# Shaping a minibinder against an ATP-binding protein

The target was an ATP-binding protein, and its partner was a helical minibinder of 85 residues.

Target sequence: MSVTTFVLGDSGTGKSTSLRNLDPKTSFLIQIRQKPLPFKSKEWRQREKQEDDTWTDGNIFVSDNSDQIVRILRRLPDHVKTIIIDDFQYLMSNEFMRSVTDELQGNAVFHKYNYLAKNAFDVIDAATNCPTDKRIYIMAHTQTDERGRTSIKTIGKLLDEKIVLEGMVTIVLRTQVINGNYLFSTHNNGNDTVKTPIDMFEQDLIENDLNEVDTVICDYYGIEKGSNNV

Starting binder sequence: SKLELKQKFLKLAREMLPEFSKRGLVEEFIDMILSILEIQAGDEYKEPYDELVEKVKKAKTPEEAVELMGDFFYEYLAPWFERNQ

Predicted complex (target, then binder):
Amino acid sequence: MSVTTFVLGDSGTGKSTSLRNLDPKTSFLIQIRQKPLPFKSKEWRQREKQEDDTWTDGNIFVSDNSDQIVRILRRLPDHVKTIIIDDFQYLMSNEFMRSVTDELQGNAVFHKYNYLAKNAFDVIDAATNCPTDKRIYIMAHTQTDERGRTSIKTIGKLLDEKIVLEGMVTIVLRTQVINGNYLFSTHNNGNDTVKTPIDMFEQDLIENDLNEVDTVICDYYGIEKGSNNV
Amino acid sequence: SKLELKQKFLKLAREMLPEFSKRGLVEEFIDMILSILEIQAGDEYKEPYDELVEKVKKAKTPEEAVELMGDFFYEYLAPWFERNQ
Repeated sequence: MSVTTFVLGDSGTGKSTSLRNLDPKTSFLIQIRQKPLPFKSKEWRQREKQEDDTWTDGNIFVSDNSDQIVRILRRLPDHVKTIIIDDFQYLMSNEFMRSVTDELQGNAVFHKYNYLAKNAFDVIDAATNCPTDKRIYIMAHTQTDERGRTSIKTIGKLLDEKIVLEGMVTIVLRTQVINGNYLFSTHNNGNDTVKTPIDMFEQDLIENDLNEVDTVICDYYGIEKGSNNV
Repeated sequence: SKLELKQKFLKLAREMLPEFSKRGLVEEFIDMILSILEIQAGDEYKEPYDELVEKVKKAKTPEEAVELMGDFFYEYLAPWFERNQ
């Protein structure tokens, strides 16, 4: 069982910037929608498919294919300790957009919806079933219901009635921007899905720094964080 | 093309609508498509998306709602989708 964390927040709230202090040599980034990193990132290199179907070396993989992401999560090299998936809500929406060209009829059309949900579930399930030395960070936007409750962004009420994605993970953090400071909320305020284990964080608001979060998680569970020399 | 992608989107949605309708899930279907369009629109097309939501609220039939969503897809999303296929 691997410690898996949701990092929830909308664009411009500091999710991707929070990667800036992670060790690129022990970190692997899966970008569901490709975008430049918002910090100096020369050691963060994208793998690219070559004409002979091999891949260049790197610690960034661009994919919105749930089967590919699951395969990566099942085959993590020993030296890769932190895995980031960014942004999760595009997984389902991109899959739907690809199906625009499908020629489906009858029950196959309705089953397409079920596959969207199943494929999203399978990625989170795979993330929670990595080796115990791995930490998985799943970044997503938020959605807010009519009662003002904020949760992970999904493809609507039908999915939300069948599965509570936050229930699949141990830790949910949410971005906050307060007076120009970029922070993570660590404790539930009654109107969101933020949750952390007892005594893991002393402060309700912490800097948006995943390296510091990862250190706290490793200390809490007795996980060796790893180093450039491992 | 943009227009071909619009017609494929509409064909898919029109095939989905009866399957959801016979299960009593029309509102859930519309909510699902709007949620997907919201994700794809992002911050860039938030204002047109909010206008779409208001038009869908006024739609007299689910088929009219599908047409409105197809118009939004054509205008704002099909160019990106076409470039990234």

The site consisted of helical surfaces bearing target F96, M97, V100, F110 and Y113, bordered by loops that included L104 and I155. Binder helices 1, 2 and 4 faced it. All structures and binding effects described here were computed, and none was tested by experiment. Each variant was built from and compared with the reference, the best design up to that point. Replacement positions always refer to the binder.

## The rim and the central hydrophobic patch

The first variant combined E to N at position 15, D to E at position 43 and W to F at position 80. The original residues lay against target V109, grazed target S11 and touched target R33, respectively. The set was predicted to be neutral, so the starting design remained the reference. N15 exchanged its packing for a hydrogen bond to the target L104 backbone, perhaps an even trade, while the other contacts persisted.

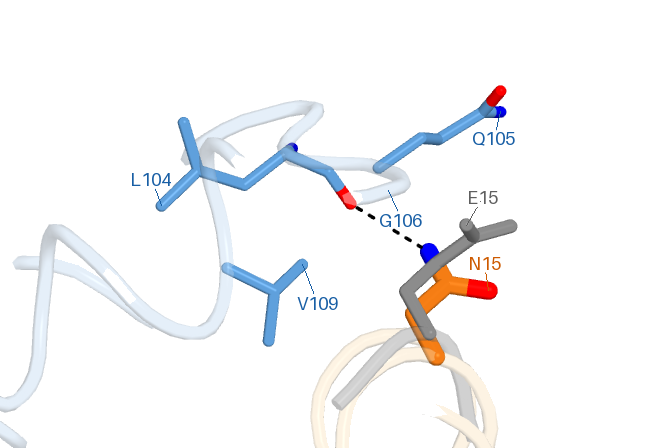
E to N at position 15, with the old side chain in gray, the new one in orange and target L104, Q105, G106 and V109 in blue. Here and below, any dashes link polar atoms that lie close in one sampled model; the text counts only contacts that most of the models share.

Next came P to K at position 18, M to F at position 32 and Y to L at position 74. Only M32 had consistently touched the target, at Y113 and I155. This variant outperformed the start in silico and became the reference, with all three replacements carried forward. F32 kept those neighbors and added target F96 and L116, while binder L12 and E15 gained contacts along target L104 to G106. The aromatic ring plausibly filled the hydrophobic patch better, although the other replacements could have acted indirectly.

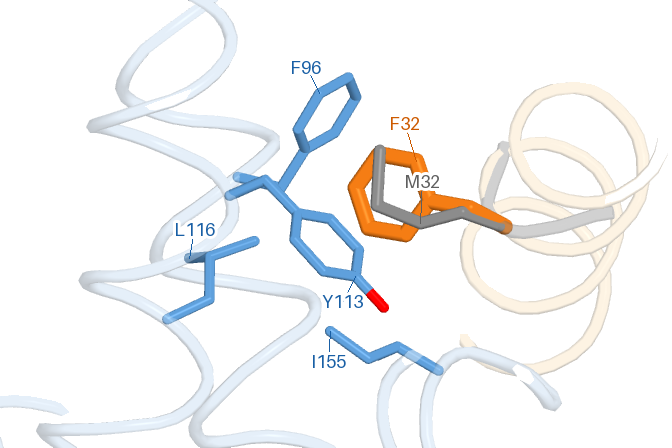
M to F at position 32, with target F96, Y113, L116 and I155.

Another variant carried F to L at position 9, D to A at position 31 and I to L at position 36. F9 had rested on target V100, D31 had hydrogen-bonded to the target K157 backbone, and I36 had met target S93, F96 and I155. The combination was computed to be strongly unfavorable. L36 kept the same neighbors, but L9 hardly reached V100 and A31 lost the hydrogen bond. Weakened packing and the missing polar link may both have mattered.

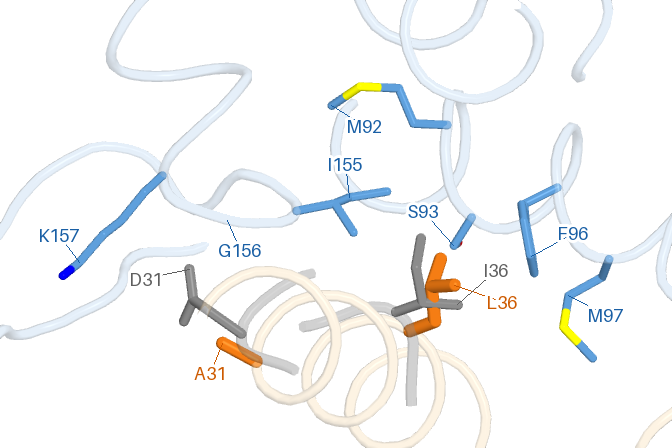
I to L at position 36 and D to A at position 31, with target residues including S93, F96, I155 and K157.

F to L at position 32 was then joined by D to L at position 43 and L to W at position 77. F32 had spanned the central patch, D43 had brushed target S11, and L77 had touched target M97. The variant came out behind in the prediction. L43 settled against S11 and W77 still met M97, but L32 lost target F96 and L116, suggesting that leucine left the patch underfilled.

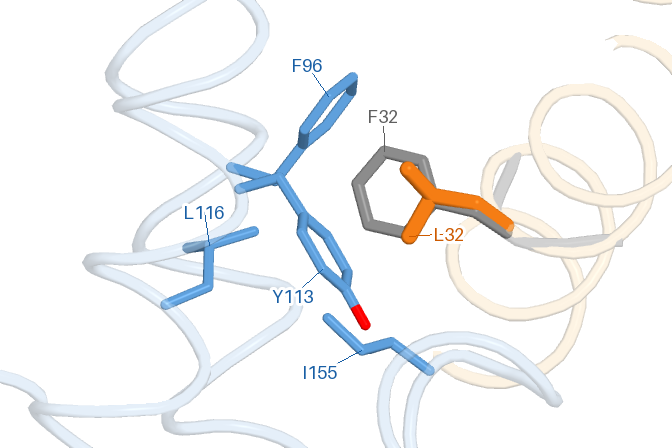
F to L at position 32, with target F96, Y113, L116 and I155.

R to M at position 23 was paired with F to W at position 32, again in the central patch. R23 had hydrogen-bonded to target N107 and leaned on target F110. This design was expected to be a weaker binder. M23 retained the packing without the hydrogen bond, and W32 lost target F96. The larger ring may have fitted less well, though its effect could not be separated from that of M23.

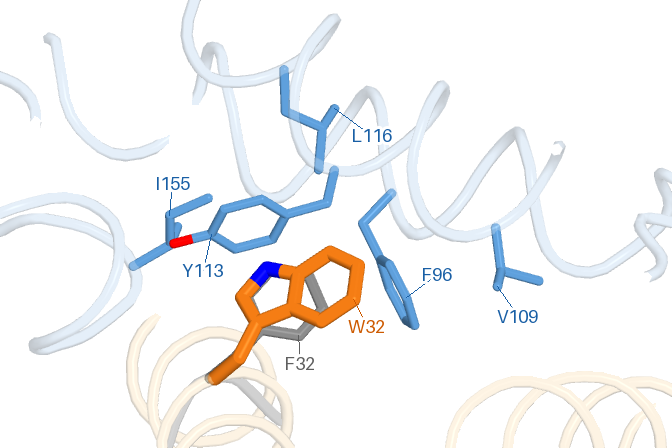
F to W at position 32, with target F96, V109, Y113, L116 and I155.

The following variant made F to Q at position 32 and I to Y at position 36, where both original residues had touched target F96 and I155. It underperformed by a wide margin in silico. Q32 retained only target Y113, whereas Y36 kept the isoleucine's neighbors and added target L116. That extra reach apparently did not compensate for a polar amide in a hydrophobic setting, and the bulky tyrosine may have imposed its own cost.

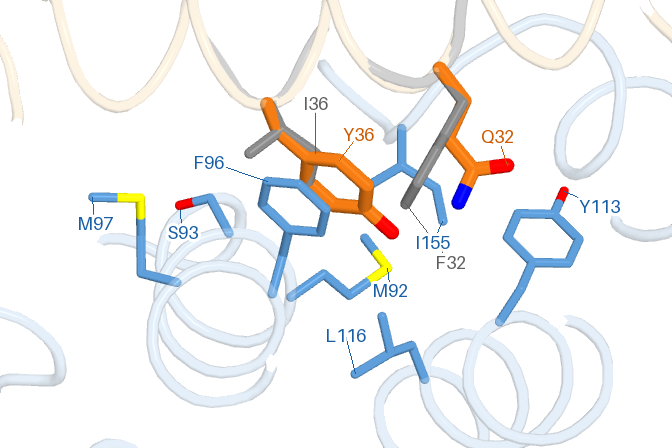
I to Y at position 36 and F to Q at position 32, with target residues including F96, Y113, L116 and I155.

## The flanks of helices 1 and 2

I to H at position 39 accompanied F to L at position 73 and F to Q at position 81. I39 had nestled among target Q89, Y90, S93 and K153. Both phenylalanines had touched target M97, with F81 also reaching V100. The set was predicted to be highly deleterious. H39 gained hydrogen bonds to the backbone of target Q89 and T154 but lost Y90, L73 only skimmed M97, and Q81 disengaged. The lost nonpolar packing probably outweighed the new bonds.

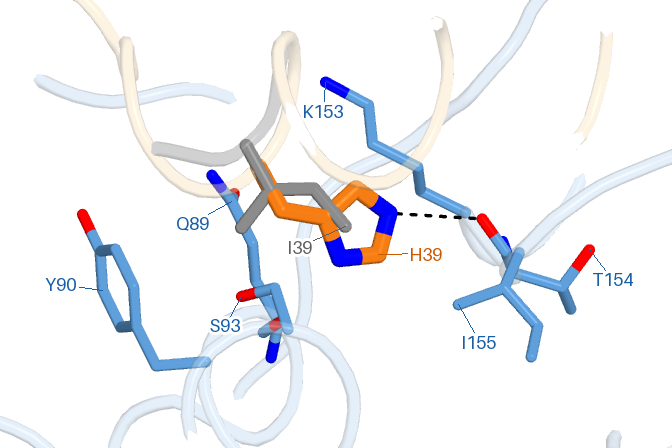
I to H at position 39, with target residues including Q89, Y90, S93, K153 and T154.

Helix 2 next received L to T at position 25, D to Y at position 31 and Q to L at position 40. L25 had touched target F110 and L158, D31 had bonded to the target K157 backbone, and Q40 had hydrogen-bonded to target S93 and N94. The variant came out far behind in the prediction. T25 lost contact, Y31 lay against target G156, and L40 rested on target S93 and M97. Neither Y31 nor L40 preserved the hydrogen bonds, a likely contributor to the decline.

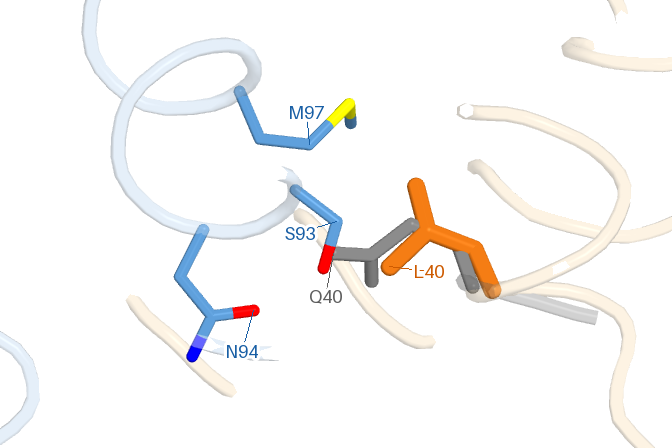
Q to L at position 40, with target S93, N94 and M97.

E to N at position 15 returned, with I to F at position 30 and E to S at position 38. E15 had touched target Q105 and V109 and bonded to the G106 backbone. I30 had no lasting target partner, and E38 had formed a salt bridge with target K153. Predicted binding was essentially unchanged, and the reference stood. N15 bonded to the target L104 backbone and S38 to K153, so alternative polar links seemed adequate here.

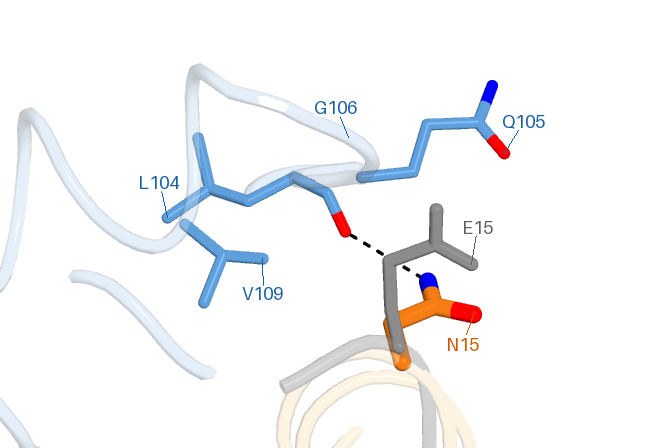
E to N at position 15, with target L104, Q105, G106 and V109.

A further variant combined K to R at position 8, L to N at position 12 and F to L at position 81. All three original residues had touched target V100, and L12 had also met target F96 and L104. The result was computed to be unfavorable. R8 kept only target T101 and L81 only target M97, while N12 swapped its packing for a hydrogen bond to the V100 backbone. Reduced nonpolar cover around V100 was a plausible cause.

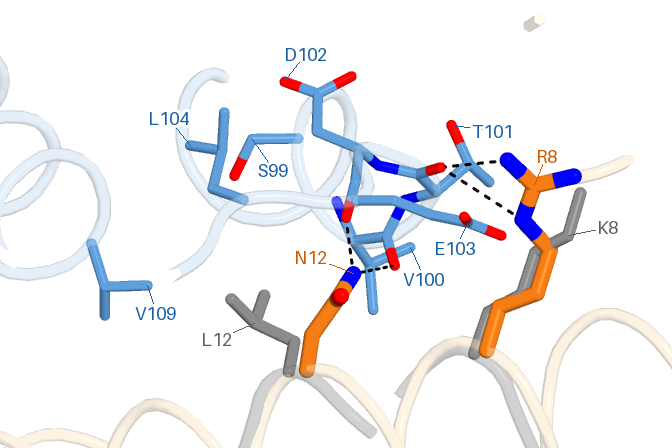
L to N at position 12 and K to R at position 8, with target residues including V100, T101 and L104.

F to M at position 32 restored the starting residue in the central patch, alongside G to E at position 42, a loop position without a regular target contact. The pair performed about as well as the reference in silico and was not retained. M32 lost target F96 and L116, but E42 formed a salt bridge with target R33 and a hydrogen bond with target Y90. These gains may have offset the loss, or methionine may simply have been tolerated.

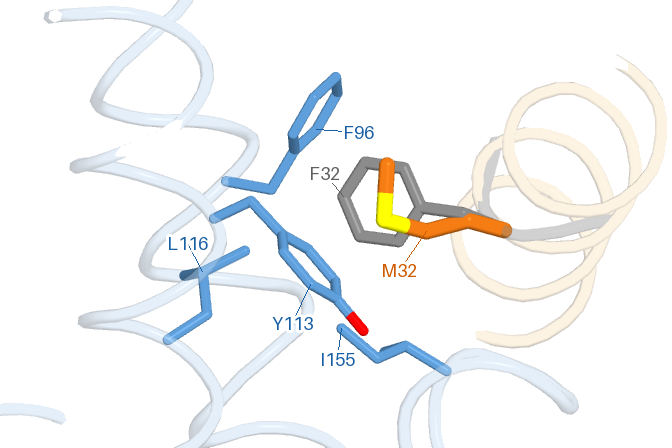
F to M at position 32, with target F96, Y113, L116 and I155.

E to R at position 28 was tried with F to M at position 73. The original residues had touched target L158 and M97, respectively. The variant came out level in the prediction, leaving the reference in place. Both contacts survived. R28 also formed a salt bridge with target E161 but approached the like charge of target K157, so attraction and repulsion may have canceled.

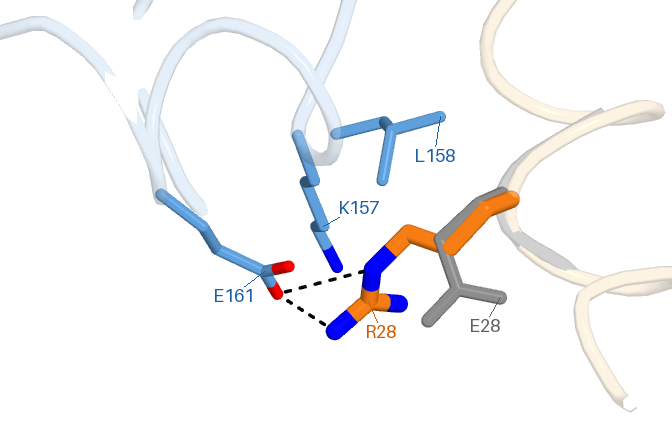
E to R at position 28, with target K157, L158 and E161.

## Helices 1 and 4 and their surroundings

E to N at position 15 and D to E at position 43 were combined with L to A at position 77. E15 had bonded to the target G106 backbone, D43 had grazed target S11, and L77 had touched target M97. The effect was predicted to be neutral, and none was carried forward. N15 again bonded to the target L104 backbone, E43 stayed marginal, and A77 scarcely reached M97. The leucine's packing there appeared dispensable.

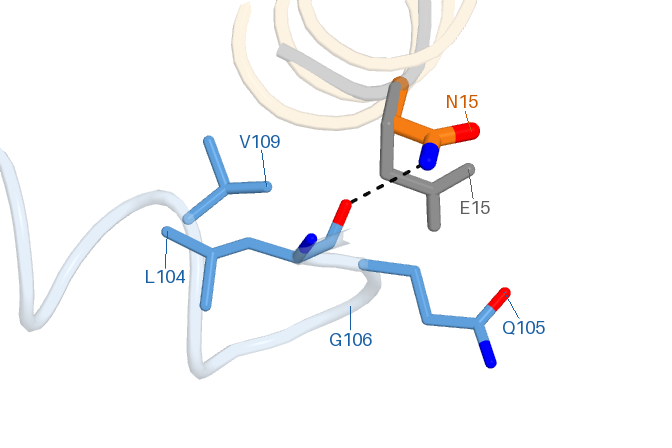
E to N at position 15, with target L104, Q105, G106 and V109.

L to V at position 12 was paired with F to L at position 32. Both original side chains had touched target F96, and L12 had also reached target V100 and L104. This variant underperformed in silico. V12 retained only V100, and L32 only target Y113 and I155. Both replacements stayed hydrophobic, suggesting that reach and shape mattered as well as nonpolar character.

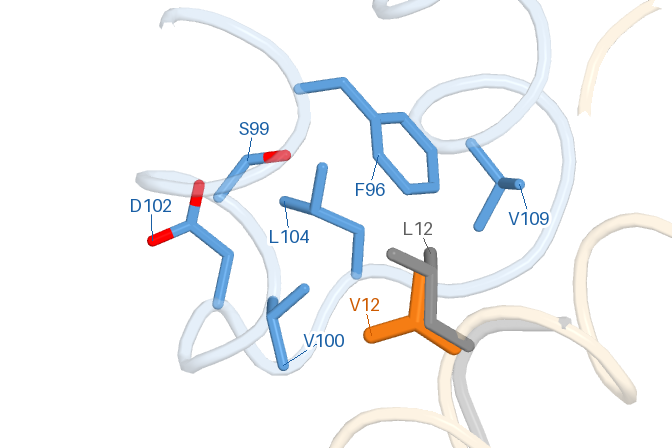
L to V at position 12, with target residues including F96, V100 and L104.

The next set was K to L at position 8, E to H at position 15 and L to W at position 77. K8 had lain across target V100 and T101, E15 had engaged target Q105, G106 and V109, and L77 had met target M97. It was expected to be a much weaker binder. L8 lost V100, and H15 lost Q105 but kept the G106 backbone bond. W77 still touched M97, while binder F81 no longer did. Tryptophan may have crowded its neighbor, but the contacts did not clearly explain so large a drop.

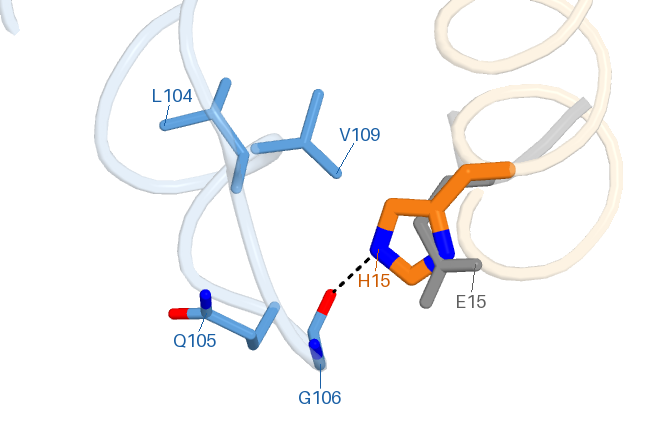
E to H at position 15, with target L104, Q105, G106 and V109.

In helix 4, P to G at position 79 and E to D at position 82 altered residues that had no persistent target contact. The pair was predicted to be beneficial, and both replacements entered the new reference. Neither new residue engaged the target, although binder F9 gained a contact with target F96. That contact had also appeared in less favorable variants, so it did not explain the gain. Removing proline's backbone constraint might have let the helix settle differently.

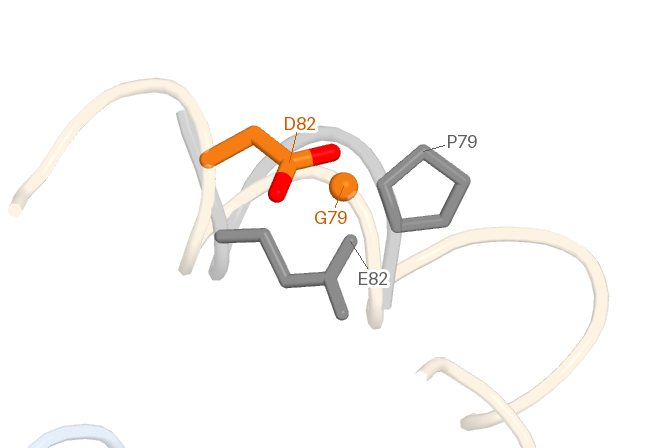
P to G at position 79 and E to D at position 82, with no target residue near enough to be drawn.

Helix 1 then received F to V at position 9, E to D at position 19 and R to Q at position 23. F9 had touched target F96 and V100, E19 target G106 and V109, and R23 target F110. The combination was computed to be strongly unfavorable. V9 met target L104 instead, D19 lost contact, and Q23 only brushed target Y113. Binder K11 also lost its salt bridge with target E103. The shorter side chains probably loosened the fit along the helix.

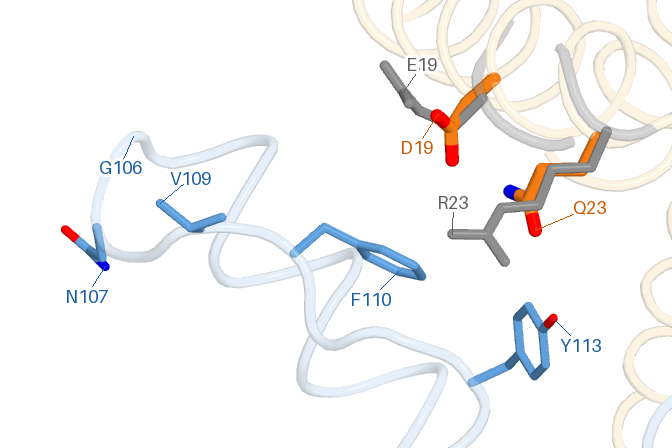
E to D at position 19 and R to Q at position 23, with target G106, N107, V109, F110 and Y113.

## What the target asks of a binder

The best design differed from the start by K18, F32, L74, G79 and D82. It came out far ahead of the start in the prediction, with a confidently modeled interface.

Final binder sequence: SKLELKQKFLKLAREMLKEFSKRGLVEEFIDFILSILEIQAGDEYKEPYDELVEKVKKAKTPEEAVELMGDFFLEYLAGWFDRNQ

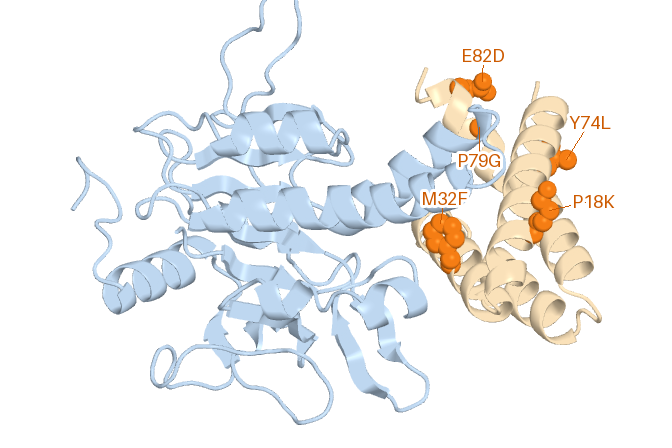
The final complex, with the target in pale blue, the binder in pale orange and side chains that differ from the start as orange spheres.

Because replacements were tested in groups, individual preferences remain inferences. The predictions favored a well-filled hydrophobic center, with binder F32 and I36 against target F96 and I155, and binder F9 and L12 over target F96 and V100. Binder I39 and F81 extended this packing, while position 73 accepted either phenylalanine or methionine against target M97.

Around that center, the predictions favored polar side chains suited to their partners: binder D31 for the target K157 backbone and binder Q40 for target S93 and N94. Long side chains at binder K8, E19 and R23 covered the edge, and positions 15, 28, 38 and 43 tolerated some polar alternatives.

The predictions argued against leucine, tryptophan or glutamine at position 32, smaller or polar residues at positions 9, 12 and 81, tryptophan at position 77, and giving up the hydrogen bonds at positions 31 and 40.